Q: What surface does the binder cover? The target is a DUF4398 domain-containing protein from a Betaproteobacteria bacterium.

Target: MAVYRSLASLLVCLVMAGCGTFSSKGEPELGFGIRAFEDGEHVYAARLLQLSLDAGLRGTSNRASAHKYLAFIHCASSRIQQCRDEFKMALEVDSSFDLRDDEAGHPIWGPAFRSVKPKK

Starting binder: DDEDEDEDEEEIDFENIDFDALDLEEGFDVVFEQFRQMARKYSRRKNEGGDGDESFDEVYEKGRELYRRFKRRMKKKYGPDYKEYFRELLEKNQ

A: It covers a mostly helical patch, where the target's F32, Y44, L48 and L51 offer greasy surface bordered by the charged R35, D39, E41 and R47. All structures and outcomes here come from computation, not experiment.

Q: Does the binder substitution F28->N favour or disfavour binding?

A: It is predicted to disfavour binding strongly. In helix 1, F28 lies against the target's R47, and the variant cannot be placed reliably. A small amide probably cannot replace a ring covering arginine's long side chain. The starting design remains the reference.

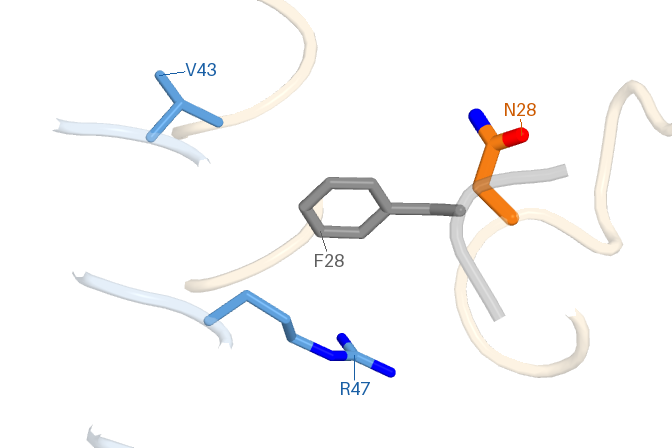
F28->N overlaid on the earlier pose near target V43 and R47, with the old side chain gray, the new orange and target residues blue. The close-ups each come from a single predicted structure, whose polar contacts are dashed; the description keeps to bonds found in a majority of the models.

Q: Does the Y60->E, K71->S variant gain or lose affinity?

A: It loses much of its predicted affinity. In helix 2, Y60 rests on the target's F32, R35 and A36 and hydrogen-bonds to D39, while K71 pairs with target E41. No dependable pose emerges, and either substitution could be responsible.

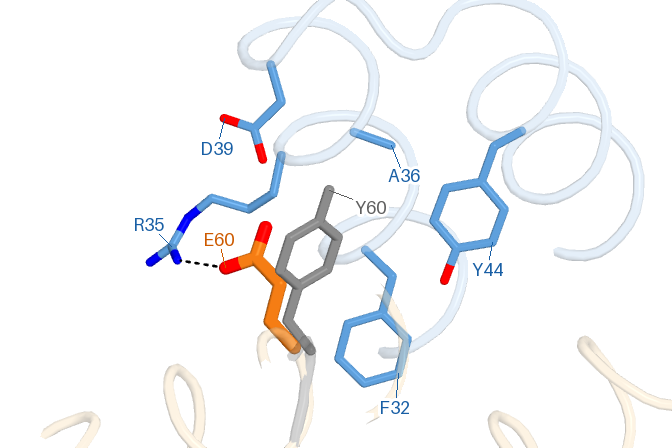
Y60->E beside target F32, R35, A36 and D39.

Q: How does Y60->F alone alter the interaction?

A: The modelled interaction is diminished, and the pose is uncertain. Phenylalanine keeps the ring but lacks the hydroxyl, suggesting that the hydrogen bond to target D39 matters.

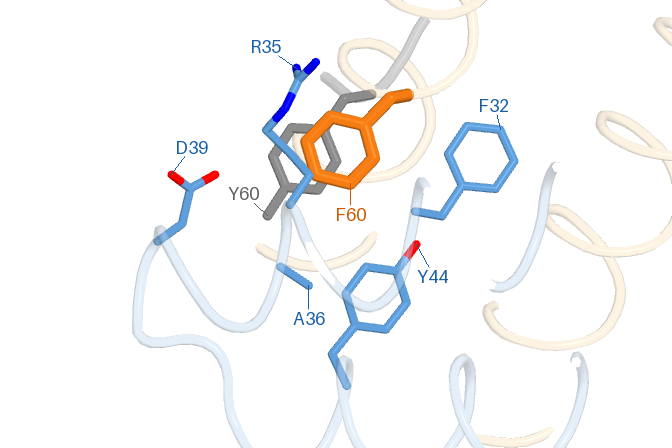
Y60->F among target F32, R35, A36 and D39.

Q: Will S43->R with R87->A let the binder engage more strongly?

A: Yes, more strongly in the prediction, and this becomes the reference. In helix 1, S43 only grazes the target's S24 and P28, whereas arginine stretches along S23, S24, K25 and P28. In helix 3, alanine removes a positive charge near target R79. Binder A39 and Y42 also gain contacts. Added packing, reduced repulsion or both may explain it.

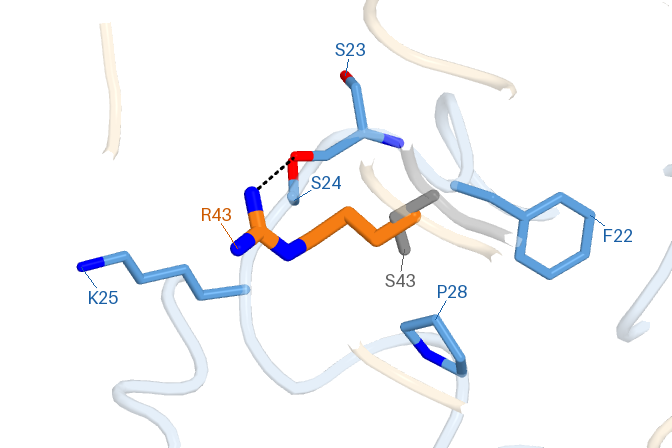
S43->R by target S23, S24, K25 and P28, with the old binder overlaid on the new pose.

Q: Is L90->Q expected to increase affinity?

A: No real change is expected, so the reference stays. This helix 3 leucine touches target A46, while glutamine merely brushes V43. The hydrophobic contact seems to contribute little.

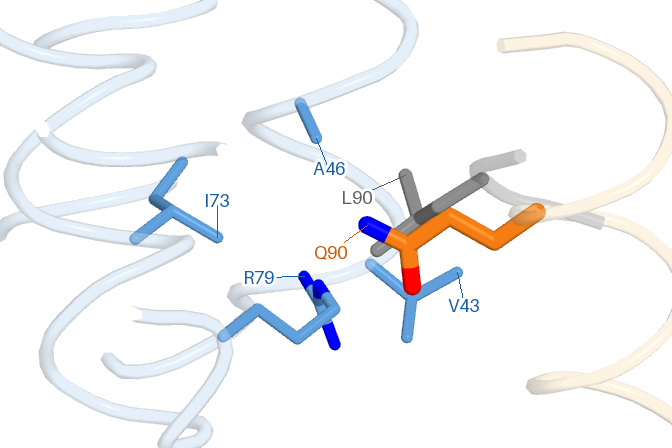
L90->Q near target V43 and A46.

Q: Does D57->E with Y60->M favour binding?

A: The pair is predicted to disfavour it heavily. In helix 2, D57 forms a salt bridge with target R35, and Y60 would give up both ring and hydroxyl. With no trustworthy pose and two substitutions, the cause stays open.

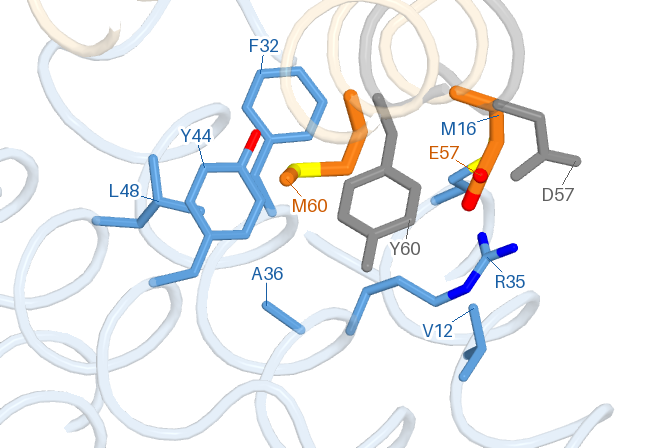
Y60->M and D57->E overlaid on the earlier pose near target F32, R35 and A36.

Q: Does the R43->N, F56->Y variant gain or lose affinity?

A: It loses predicted affinity. The shorter asparagine keeps target P28 but lets go of S23, S24 and K25. In helix 2, tyrosine adds hydrogen bonds to the backbone of target G31 and F32, yet loses F22, as does binder Y42. Retreat from the target's loop may be the cost, though neither substitution is isolated.

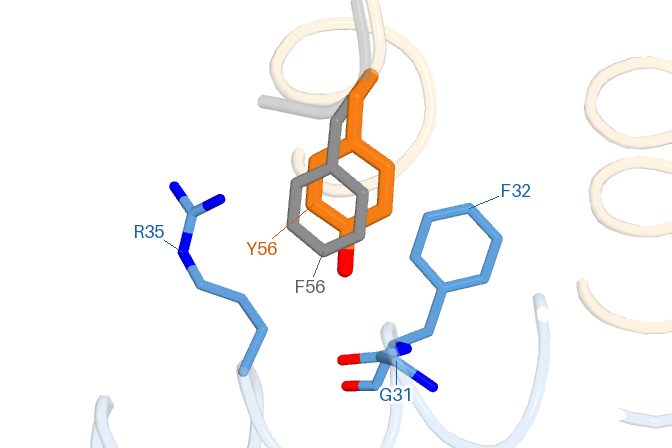
F56->Y by target G31, F32 and R35, with the old binder overlaid on the new pose.

Q: How does K83->D alter the interaction?

A: The computed interaction is greatly enhanced, making this the new reference. Neither residue at this helix 3 position holds a lasting contact with the target. Elsewhere, binder F35 gains target E29, and target F22 trades binder Y42 and F56 for N47. These shifts do not clearly explain so large an effect.

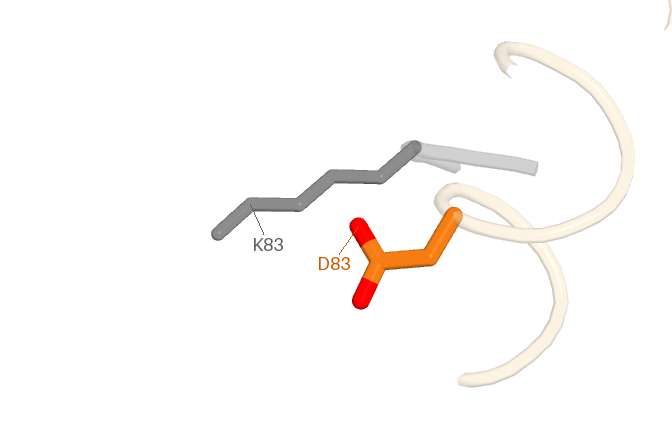
K83->D with the old binder overlaid on the new pose and no target residue close enough to draw.

Q: Will Y82->I let the binder engage more strongly?

A: No, less strongly, by prediction. This helix 3 position also makes no steady contact with the target in either form. Among other shifts, binder F35 leaves target E29 and F32 for Y44. The effect is presumably indirect, perhaps through the binder's own packing.

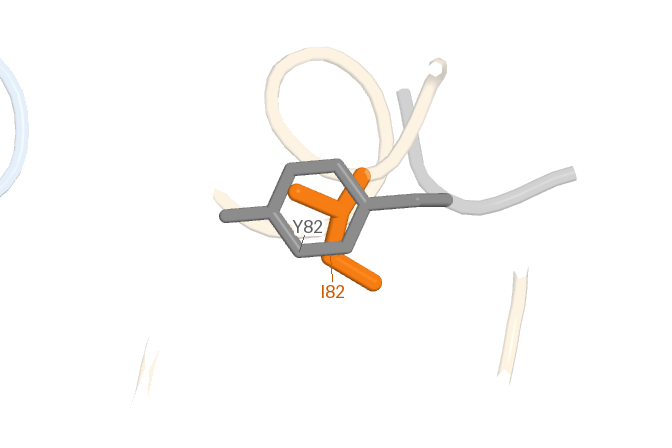
Y82->I with the old binder overlaid on the new pose and no target residue within drawing range.

Q: Is F35->L expected to increase affinity?

A: No, it is expected to stay about level, and the reference is kept. In helix 1, phenylalanine meets the target's E29, F32 and L48, while leucine meets Y44 and L48. An aromatic ring appears dispensable here.

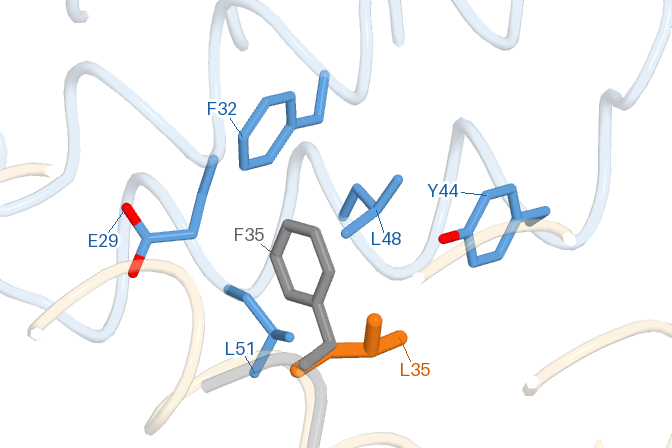
F35->L among target E29, F32, Y44 and L48.

Q: Does D57->E with Y67->E favour binding?

A: It is predicted to disfavour binding sharply. E57 preserves the salt bridge to target R35. E67, in helix 2, still touches target Y44 but replaces a ring with a negative charge near target E41, and binder R64 loses a backbone hydrogen bond with that tyrosine. Repulsion is a plausible cause, although D57->E cannot be cleared.

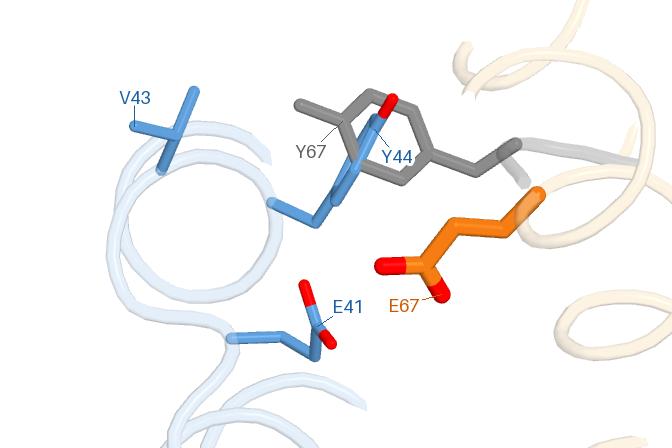
Y67->E beside target E41, V43 and Y44.

Q: Does the A39->L variant gain or lose affinity?

A: It loses a great deal of predicted affinity. This helix 1 alanine sits against target E29, and the variant finds no convincing placement. There is probably too little room for leucine.

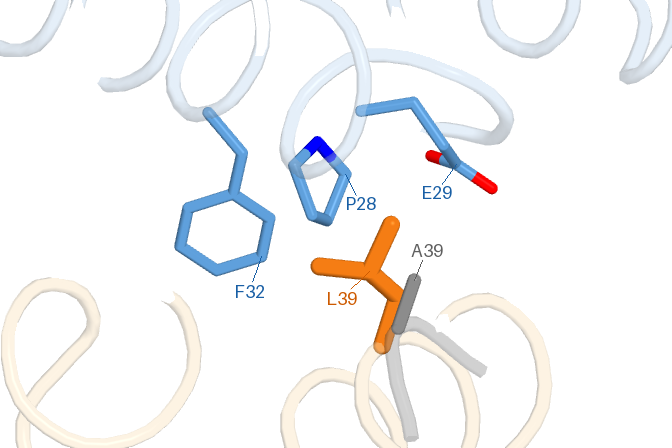
A39->L overlaid on the earlier pose near target P28, E29 and F32.

Q: How does Y60->I alter the interaction?

A: The modelled interaction is severely diminished, with no reliable pose. Isoleucine offers neither a flat ring for target F32, R35 and A36 nor a hydroxyl for D39. Phenylalanine's milder loss in its own trial suggests that both features count.

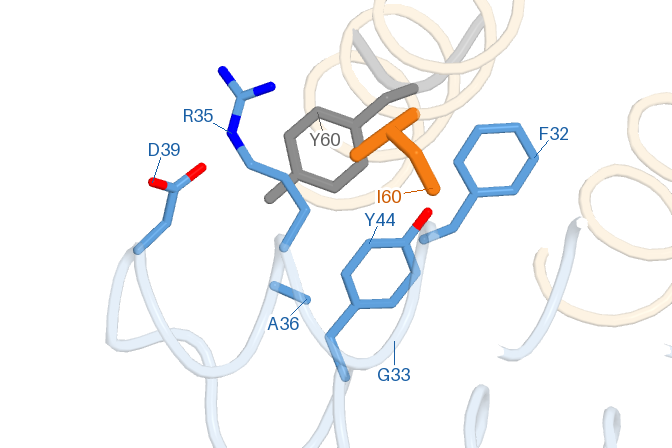
Y60->I overlaid on the earlier pose near target F32, R35, A36 and D39.

Q: Will Q94->K let the binder engage more strongly?

A: No, the prediction is weaker engagement. At the binder's C-terminus, glutamine skims target Q82, and lysine skims H74 as well. Binder N47 also loses target F22, but these contacts offer no clear explanation.

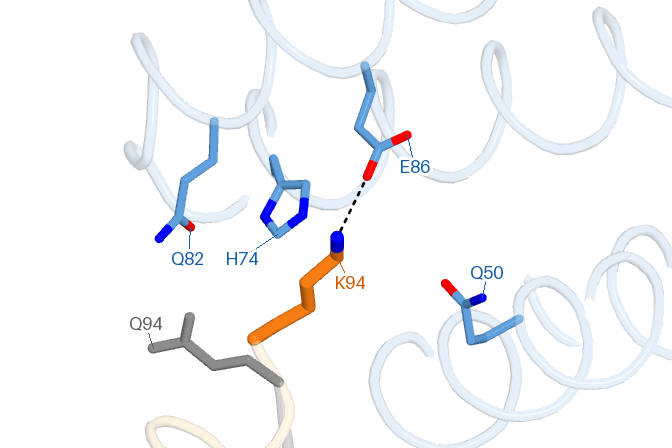
Q94->K near target H74 and Q82.

Q: Is F35->M expected to increase affinity?

A: Yes, an increase is expected, and this becomes the reference. Methionine exchanges the target's E29 and F32 for Y44 while keeping L48. Leucine reaches the same partners without a gain, so contacts alone do not explain it. Methionine's flexible, unbranched chain may simply fit better.

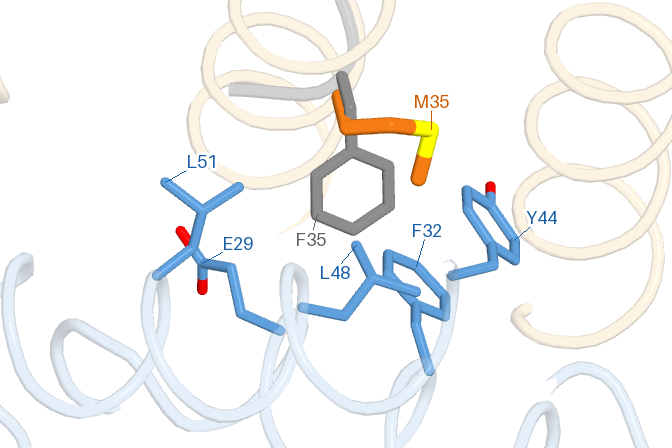
F35->M among target E29, F32, Y44 and L48.

Q: Does F86->M favour or disfavour binding?

A: It is predicted to do neither, so it is not kept. In helix 3, F86 has only a glancing contact with target V43, and methionine has no steady one. Binder F28 also slips off V43, apparently at little cost.

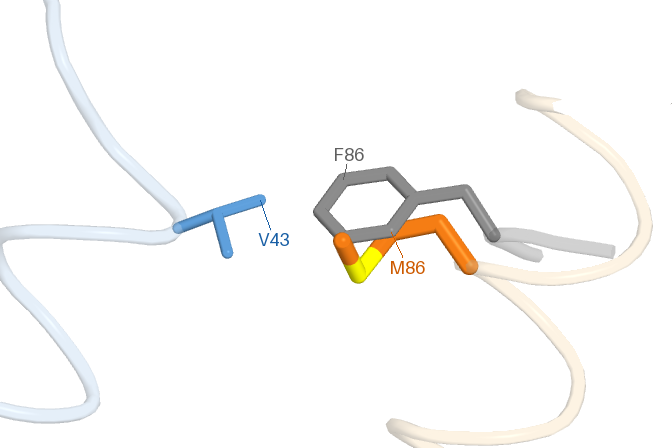
F86->M near target V43.

Q: Which design comes out best?

A: The one carrying F35->M, S43->R, K83->D and R87->A, with a confidently modelled interface and far better predicted binding than the start.

Best design: DDEDEDEDEEEIDFENIDFDALDLEEGFDVVFEQMRQMARKYRRRKNEGGDGDESFDEVYEKGRELYRRFKRRMKKKYGPDYDEYFAELLEKNQ

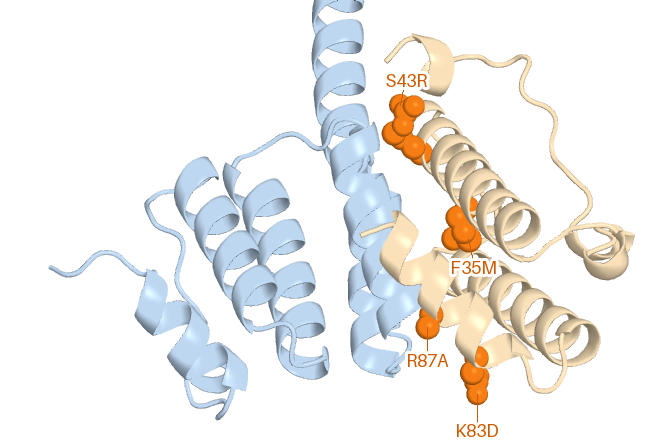
The final complex, with the target pale blue, the binder pale orange and side chains that differ from the start as orange spheres.

Q: What does this target want from a binder?

A: The predictions favour aromatic residues at binder positions 28, against target R47, and 60, where tyrosine both packs and hydrogen-bonds to target D39. They favour methionine at 35, against target Y44 and L48, and a small residue at 39. Arginine at 43, along the target's loop, and alanine at 87 are favoured as a pair, and aspartate at 83 for unclear reasons.

Binder F32, F56 and Y67 supply further packing, while D57 and E61 pair with target R35, and K71 with target E41, though none is tested alone. Positions 86 and 90 appear tolerant. The predictions argue against replacing Y60, a small polar residue at 28, bulk at 39, isoleucine at 82, lysine at 94 and, less certainly, a negative charge at 67.